Researcher: A phenylalanine in a loop marks this site on the target, a nucleotidyltransferase family protein from Planctomycetota.

The target sequence is: MSEQREIAVLKRLTDVLDALGIPYAIGGSIASSMYGTVRFTRDADLGVLPFAPAADRFYNLLKGEFYINEQAMQQALTYCSNFSIIHFGTAFKIDLFILGPSQFEQQILLRSRIVRLGDSDEGDLCFVSPEDVILLKLRQLNEPDANREQQWDDIEGVLLVQGEALDLEYLETWARRLDLNRLLDRAFEETGT

The starting minibinder is: HSRRLHKTHTFILEDEDGEPHEMVFDVHYEEDNDDEPAENLALARFIAKLRFELWLEARRAAQ

Predicted starting complex, target first:
């Protein structure tokens, strides 16, 4: 059976993160596909805790398999921003977002969901919660950039599929704190939530 | 211009007792997507595994 090369690439990264003790959560379109409307994607997004003490080990473990701009990585760790790594063999891109000290960013990991992959030897993966997927994508809508229709479709997909399983009080509280409450209200209206 | 296409995928996944379950869902693709069929199937299978594990967890909690 052909291996799922992009998923094996993602698993290689998460195995290194686990070995180095770096907490993470998979977000973006992979997480929204898990909770809502499934769509094809050729990249992955992960939130990670800052790992400056392990940065050299992270780099050395992965540099043979991934393109990693070391200066971009160090800058992201310094400023709690983001950097990308790109797998040489597949061109699969993984965006790493350094989670800062804010209460919201700390809650992303605290609320994350562990999903066991079927076979015991494949281990577990950790995902951003459905509510935080919605909040993060709502925040992305405020960025000057592309594909707002797709982000909006992802948000609506999670709302419709999760339905009453969502913690609406959490969503409303954090949307207000993040100044996203108008966008969240519009999403509720368009989905009948 | 991109128009989204839907393709239905079906996977048979086994629970802890070896019982088979059918996972059926639509995947959205770009209209001009000539991607290798094996790559499209690999993504769909990965998502199916994730959703199946979430379903198993919910089933256990309901019992």
């Amino acid at each position: 059976m052909s291996e799922q090369r992009e998923i094996a690439v993602l698993k290689r990264l998460t195995d290194v993160l686990d070995a180095l003790g770096i907490p993470y959560a998979i977000g973006g379109s992979i997480a929204s596909s898990m909770y809502g409307t499934v769509r094809f994607t050729r990249d992955a997004d992960l939130g990670v805790l800052p790992f400056a003490p392990a940065a050299d080990r992270f780099y050395n473990l992965l540099k043979g398999e991934f393109y990693i701009n070391e200066q971009a990585m160090q800058q992201a760790l310094t400023y709690c921003s983001n950097f990308s790594i790109i797998h040489f063999g597949t061109a699969f891109k993984i965006d790493l977002f350094i989670l800062g000290p804010s209460q919201f960013e700390q809650q992303i990991l605290l609320r994350s969901r562990i999903v066991r992959l079927g076979d015991s030897d494949e281990g577990d993966l950790c995902f951003v919660s459905p509510e935080d997927v919605i909040l993060l994508k709502l925040r992305q809508l405020n960025e000057p950039d592309a594909n707002r229709e797709q982000q909006w479709d992802d948000i609506e997909g999670v709302l419709l599929v999760q339905g009453e399983a969502l913690d609406l009080e959490y969503l409303e509280t954090w949307a207000r704190r993040l100044d996203l409450n108008r966008l969240l209200d519009r999403a509720f209206e368009e989905t009948g939530t | 211009h991109s128009r989204r296409l839907h393709k239905t995928h079906t996977f048979i996944l086994e629970d802890e007792d070896g019982e088979p379950h059918e996972m059926v869902f639509d995947v959205h693709y770009e209209e001009d997507n000539d991607d290798e069929p094996a790559e499209n199937l690999a993504l769909a299978r990965f998502i199916a595994k994730l959703r199946f594990e979430l379903w198993l967890e919910a089933r256990r909690a309901a019992q």

Modeller: Every structure and outcome here reflects how a computational model sees the interface, and none is a laboratory measurement.

Researcher: The first substitution is R45T, in the binder's helix, where Arg45 grazes target Gln4. Would it be preferred over the start?

Modeller: No, neither is predicted to bind better. Threonine also just grazes Gln4, suggesting a peripheral position. The start remains the current lead.

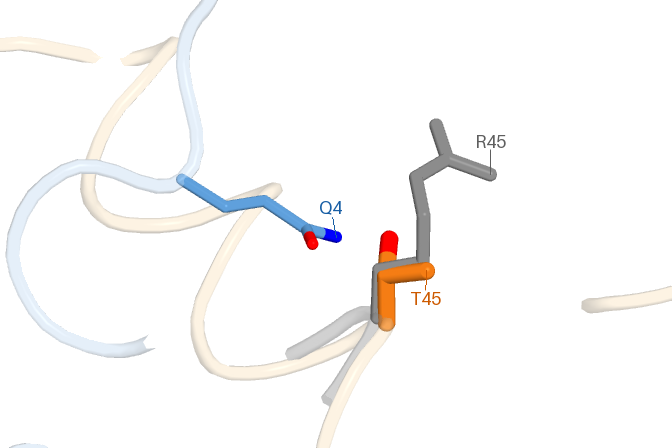
R45T beside target Gln4, with the old side chain gray, the new one orange and target residues blue, as in all close-ups. Only one of the repeated predictions is pictured each time, with dashes for its possible hydrogen bonds; the text counts only contacts that most of the models share.

Researcher: Binder loop residue Asp35 rests on target Phe40, while helix residue Glu39 forms salt bridges with target Arg5 and Arg42, near Glu6. What is the expected effect of D35Q with E39R?

Modeller: Essentially none, so neither is kept. Gln35 has no lasting contact. Arg39 pairs with target Glu6 and hydrogen-bonds to Thr41's backbone but sits near Arg42, probably trading one repulsion for another.

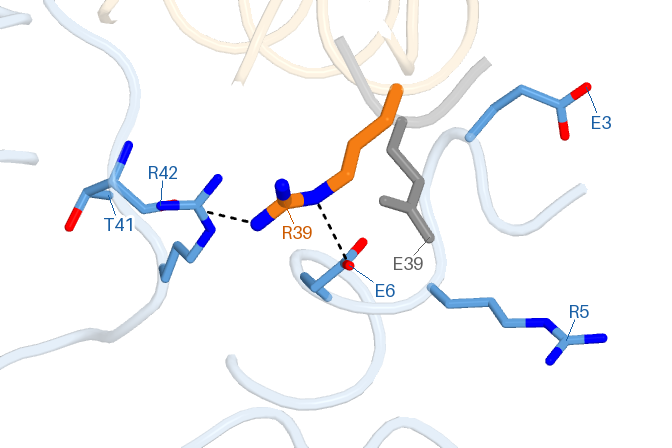
E39R with target Glu3, Arg5, Glu6, Thr41 and Arg42.

Researcher: Binder loop residue Asn33 brushes target Phe40, and helix residue Leu43 lies against it. Would N33D with L43F bind weaker or stronger?

Modeller: Much stronger, by prediction, and this becomes the current lead. Asp33 settles against target Phe40 and forms a salt bridge with Arg42, while Phe43 spans target Val38, Arg39, Phe40 and Thr41. Charge pairing and broader packing may both help, but this trial cannot separate them.

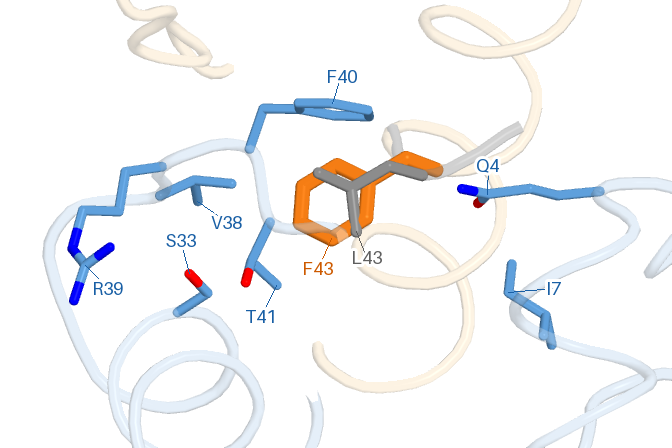
L43F with target Val38, Arg39, Phe40, Thr41 and their neighbours.

Researcher: F43V replaces that ring on the target loop, and K49F replaces a helix lysine that skims target Gly118. Would the pair be preferred?

Modeller: No, the current lead is predicted to bind far better. The variant cannot be placed reliably, so its contacts are unknown. Valine may be too small to replace the ring, though K49F could share the blame.

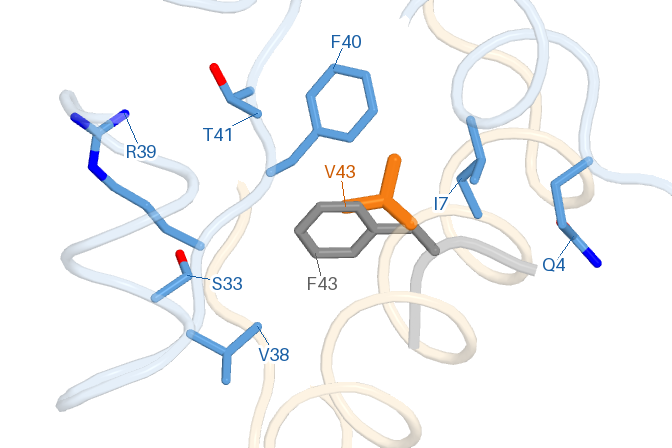
F43V with target Val38, Arg39, Phe40, Thr41 and their neighbours.

Researcher: Phe25, on the binder's second strand, lies against target Val38, and Lys49 skims target Gly118. What should F25W with K49N do?

Modeller: They are expected to diminish binding. Trp25 still meets Val38, and Asn49 has no stable partner. Such small contact changes don't explain the loss.

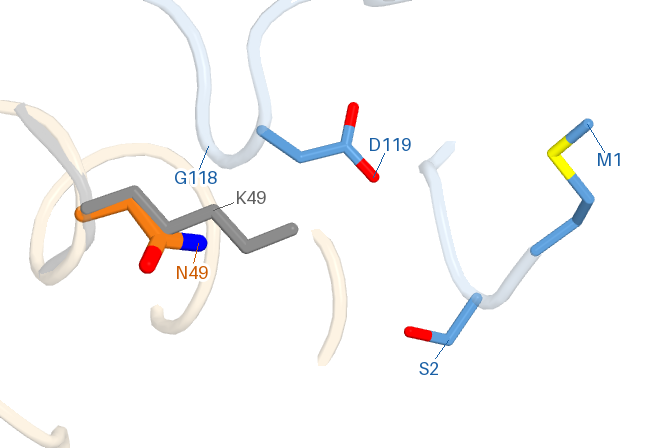
K49N with target Met1, Ser2, Gly118 and Asp119.

Researcher: Binder Glu39 touches target Phe40 and pairs with Arg42, while binder Phe43 covers the target loop. Would E39D with F43L bind weaker or stronger?

Modeller: Far weaker, the model predicts. Leu43 reaches only target Phe40. Binder Asp39 and Asp33 both lack the salt bridge to target Arg42, and Asp39 stays near the like charge of target Glu6. The smaller side chains plausibly cost both packing and charge pairing.

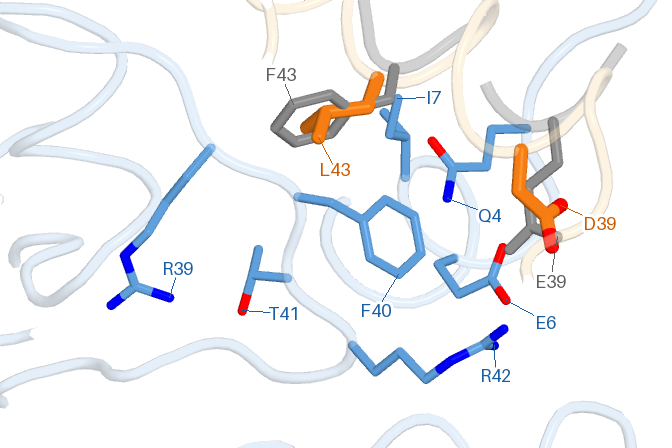
F43L and E39D with target residues including Glu6, Phe40 and Arg42.

Researcher: Binder strand residue Val27 contacts target Val38 and Phe40, and helix residue Glu57 grazes target Ile114. Would V27S with E57D be preferred?

Modeller: No, the current lead binds better in the prediction. Ser27 keeps Val38 but loses Phe40, Asp57 still grazes Ile114, and binder Asp35 loses a salt bridge to target Arg42. A small polar serine may suit this hydrophobic patch poorly, though its effect isn't isolated.

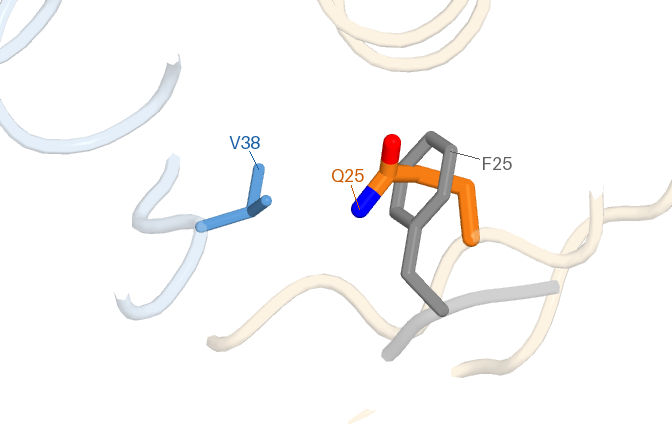
F25Q beside target Val38.



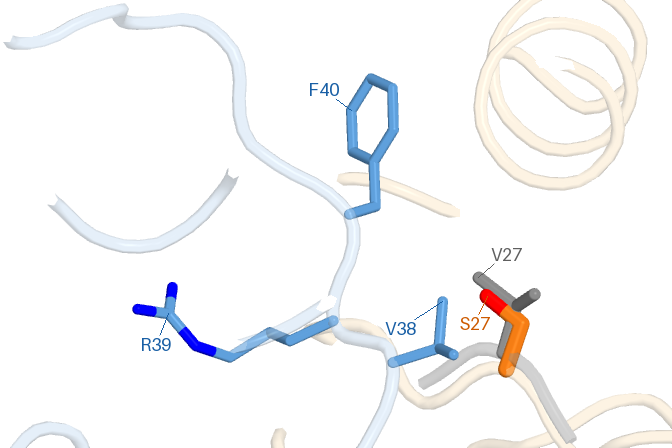
V27S with target Val38, Arg39 and Phe40.

Researcher: One trial belongs just before that pair, against the same current lead: F25Q, replacing the binder's ring on target Val38. What is its expected effect?

Modeller: Binding is expected to stay about the same, so it isn't kept. Gln25 still lies against Val38, which suggests that this contact needs no aromatic ring.

Researcher: Binder Arg45 has no lasting target contact in the current lead. Would R45Q bind weaker or stronger?

Modeller: Probably neither, as the predictions are roughly equal. Gln45 also lacks a partner, which fits a peripheral position. Binder Asp35 loses its salt bridge to target Arg42 at no evident cost. The current lead stays.

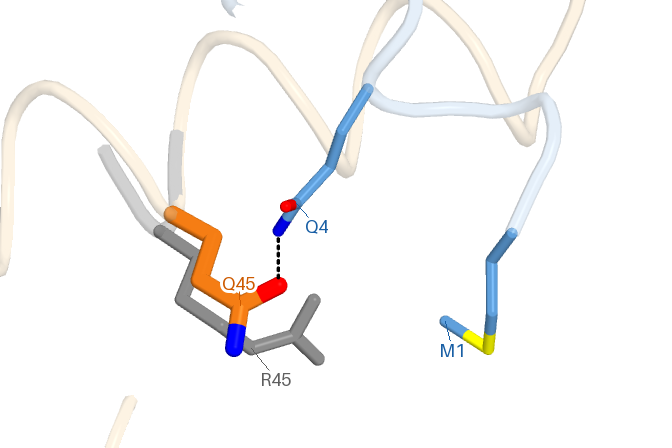
R45Q with target Met1 and Gln4.

Researcher: F25R replaces the ring on target Val38, and R45P replaces that unpartnered helix arginine. Would this variant be preferred?

Modeller: No, predicted binding is far worse, with no trustworthy placement on the target. Proline lacks the backbone hydrogen a helix needs, so it may disrupt a position that accepts threonine and glutamine. A charge beside Val38 could also contribute.

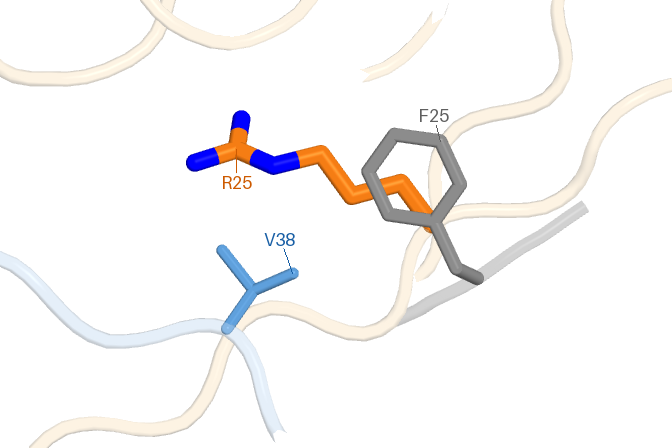
F25R beside target Val38.

Researcher: Binder strand residue Glu30 hydrogen-bonds to target Gln150, and helix residue Ile47 sits against target Ser33 and Val38. What is expected of E30Q with I47L?

Modeller: No real change in predicted binding, so neither is kept. Gln30 only brushes Gln150, while Leu47 keeps isoleucine's partners and adds target Met34. Both may be tolerated, or a gain may offset a loss.

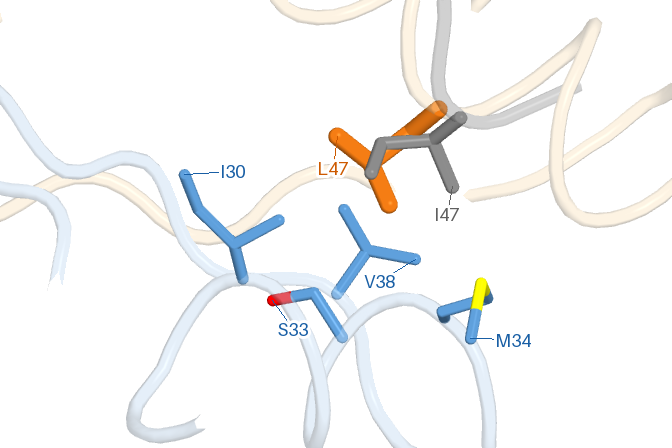
I47L with target Ile30, Ser33, Met34 and Val38.

Researcher: The same I47L now comes with D35G, where binder Asp35 rests on target Phe40 and pairs with Arg42. Weaker or stronger?

Modeller: Weaker, according to the prediction. Leu47 again adds target Met34, but Gly35 hardly reaches Phe40 or Arg42. Given the previous trial, glycine is the likelier cause, perhaps through lost packing and a floppier loop.

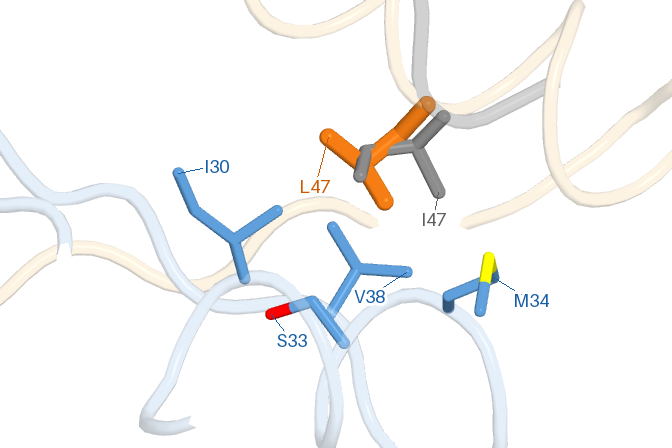
I47L among target Ile30, Ser33, Met34 and Val38.

Researcher: Would D35P alone, replacing that aspartate against target Phe40 and Arg42, be preferred?

Modeller: Yes, it is predicted to bind better and becomes the current lead. Pro35 gives up the salt bridge but stays against Phe40. Binder Arg51 gains a hydrogen bond to target Met34's backbone while leaving Val38, and binder Leu54 reaches target Val115. Proline may stiffen the loop while keeping the packing that glutamine and glycine lose.

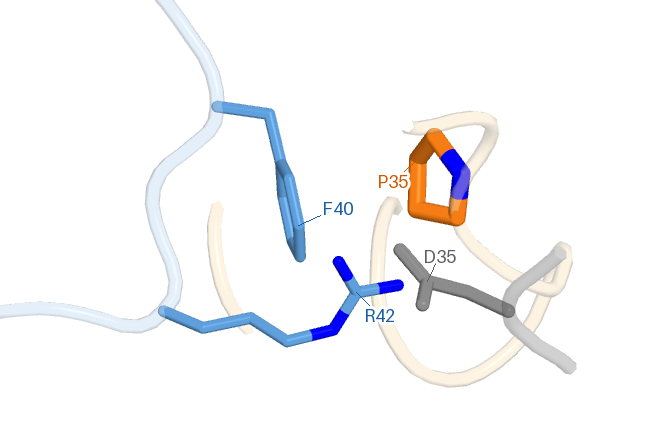
D35P with target Phe40 and Arg42.

Researcher: On the binder's strand, Phe25 lies against target Val38 and Asp26 grazes it. What is the expected effect of F25V with D26T?

Modeller: About none, and the current lead stands. Val25 and Thr26 meet Val38 much as before, and binder Phe43 adds target Ser33. Again, position 25 seems not to need a ring.

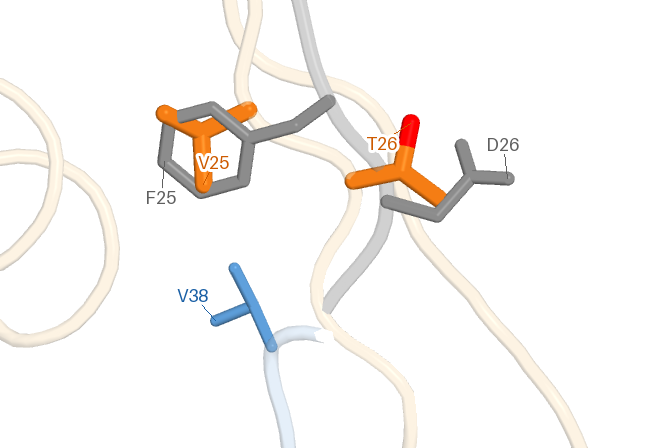
F25V and D26T beside target Val38.

Researcher: Would D26T alone, at that glancing contact with target Val38, bind weaker or stronger?

Modeller: Weaker, as modelled. Thr26 still grazes Val38, while binder Asp33 swaps its salt bridge with target Arg42 for a backbone hydrogen bond. That swap might matter. F25V apparently offsets the loss in the previous trial, but the local contacts don't show how.

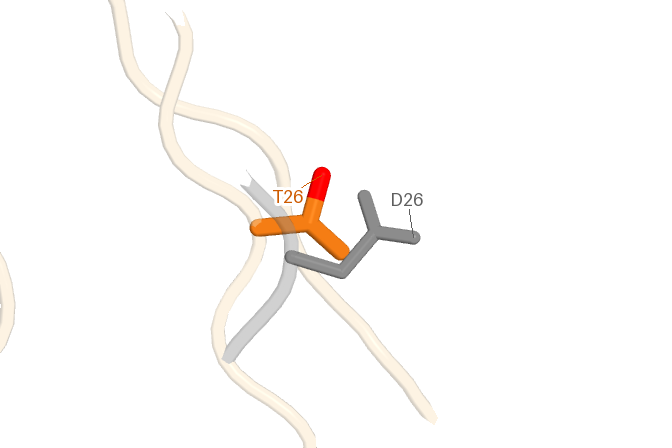
D26T, with no target residue close enough to be drawn.

Researcher: Binder strand residue His28 leans on target Thr37 and pairs backbone to backbone with Val38 and Phe40. Binder Ile47 meets target Ser33 and Val38. Would H28L with I47S be preferred?

Modeller: No, the current lead is predicted to bind far better. Leu28 keeps histidine's contacts, but Ser47 loses Ser33 and scarcely reaches Val38. Binder Asp33 also loses its salt bridge to target Arg42. Lost hydrophobic bulk at position 47 is the likelier cause, though H28L cannot be cleared.

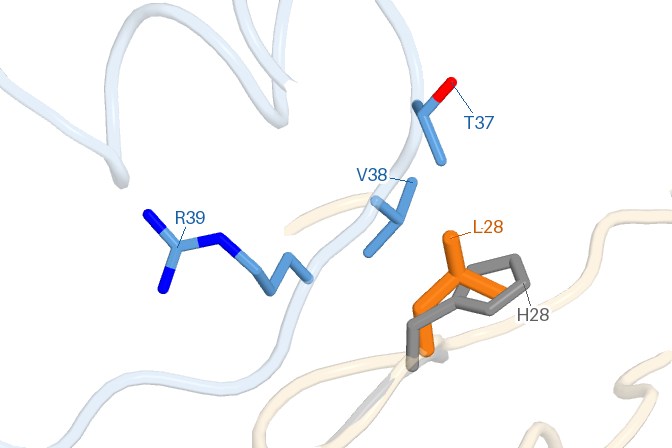
H28L with target Thr37, Val38 and Arg39.

Researcher: Which design is best overall?

Modeller: The one carrying N33D, L43F and D35P. Its interface is confidently modelled, and it is predicted to bind far better than the start.

Its sequence is: HSRRLHKTHTFILEDEDGEPHEMVFDVHYEEDDDPEPAENLAFARFIAKLRFELWLEARRAAQ

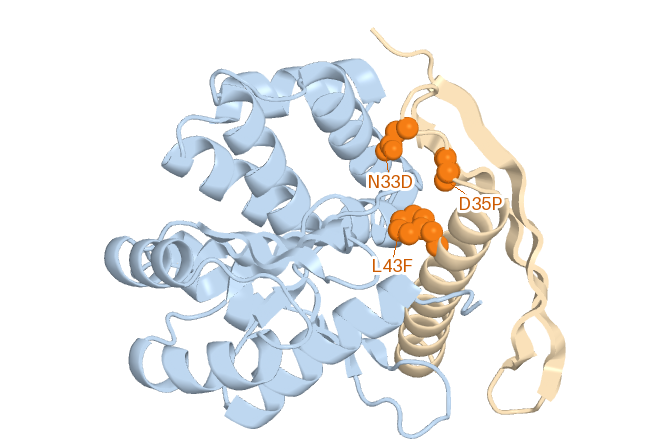
The whole final complex, with the target pale blue, the binder pale orange and side chains that differ from the start as orange spheres.

Researcher: What does this target want from a binder?

Modeller: The predictions favor a close grip on the target loop around Val38 and Phe40. On the binder, that means backbone pairing at His28, an aromatic ring at 43, hydrophobic side chains at 27 and 47, and proline at 35, with Asp33 and Glu39 facing target Arg42. Apart from the proline, these preferences rest on paired substitutions and modelled contacts.

Along the helix, binder Phe46, Leu50 and Leu54 cover a hydrophobic surface that includes target Ile7, Met34 and Val115, and binder Arg51 hydrogen-bonds to the target backbone, though no trial varies them. Binder positions 25 and 45 accept some variety. The predictions argue against shrinking 39 or 43, serine at 27 or 47, glycine at 35, D26T alone, and proline within the helix.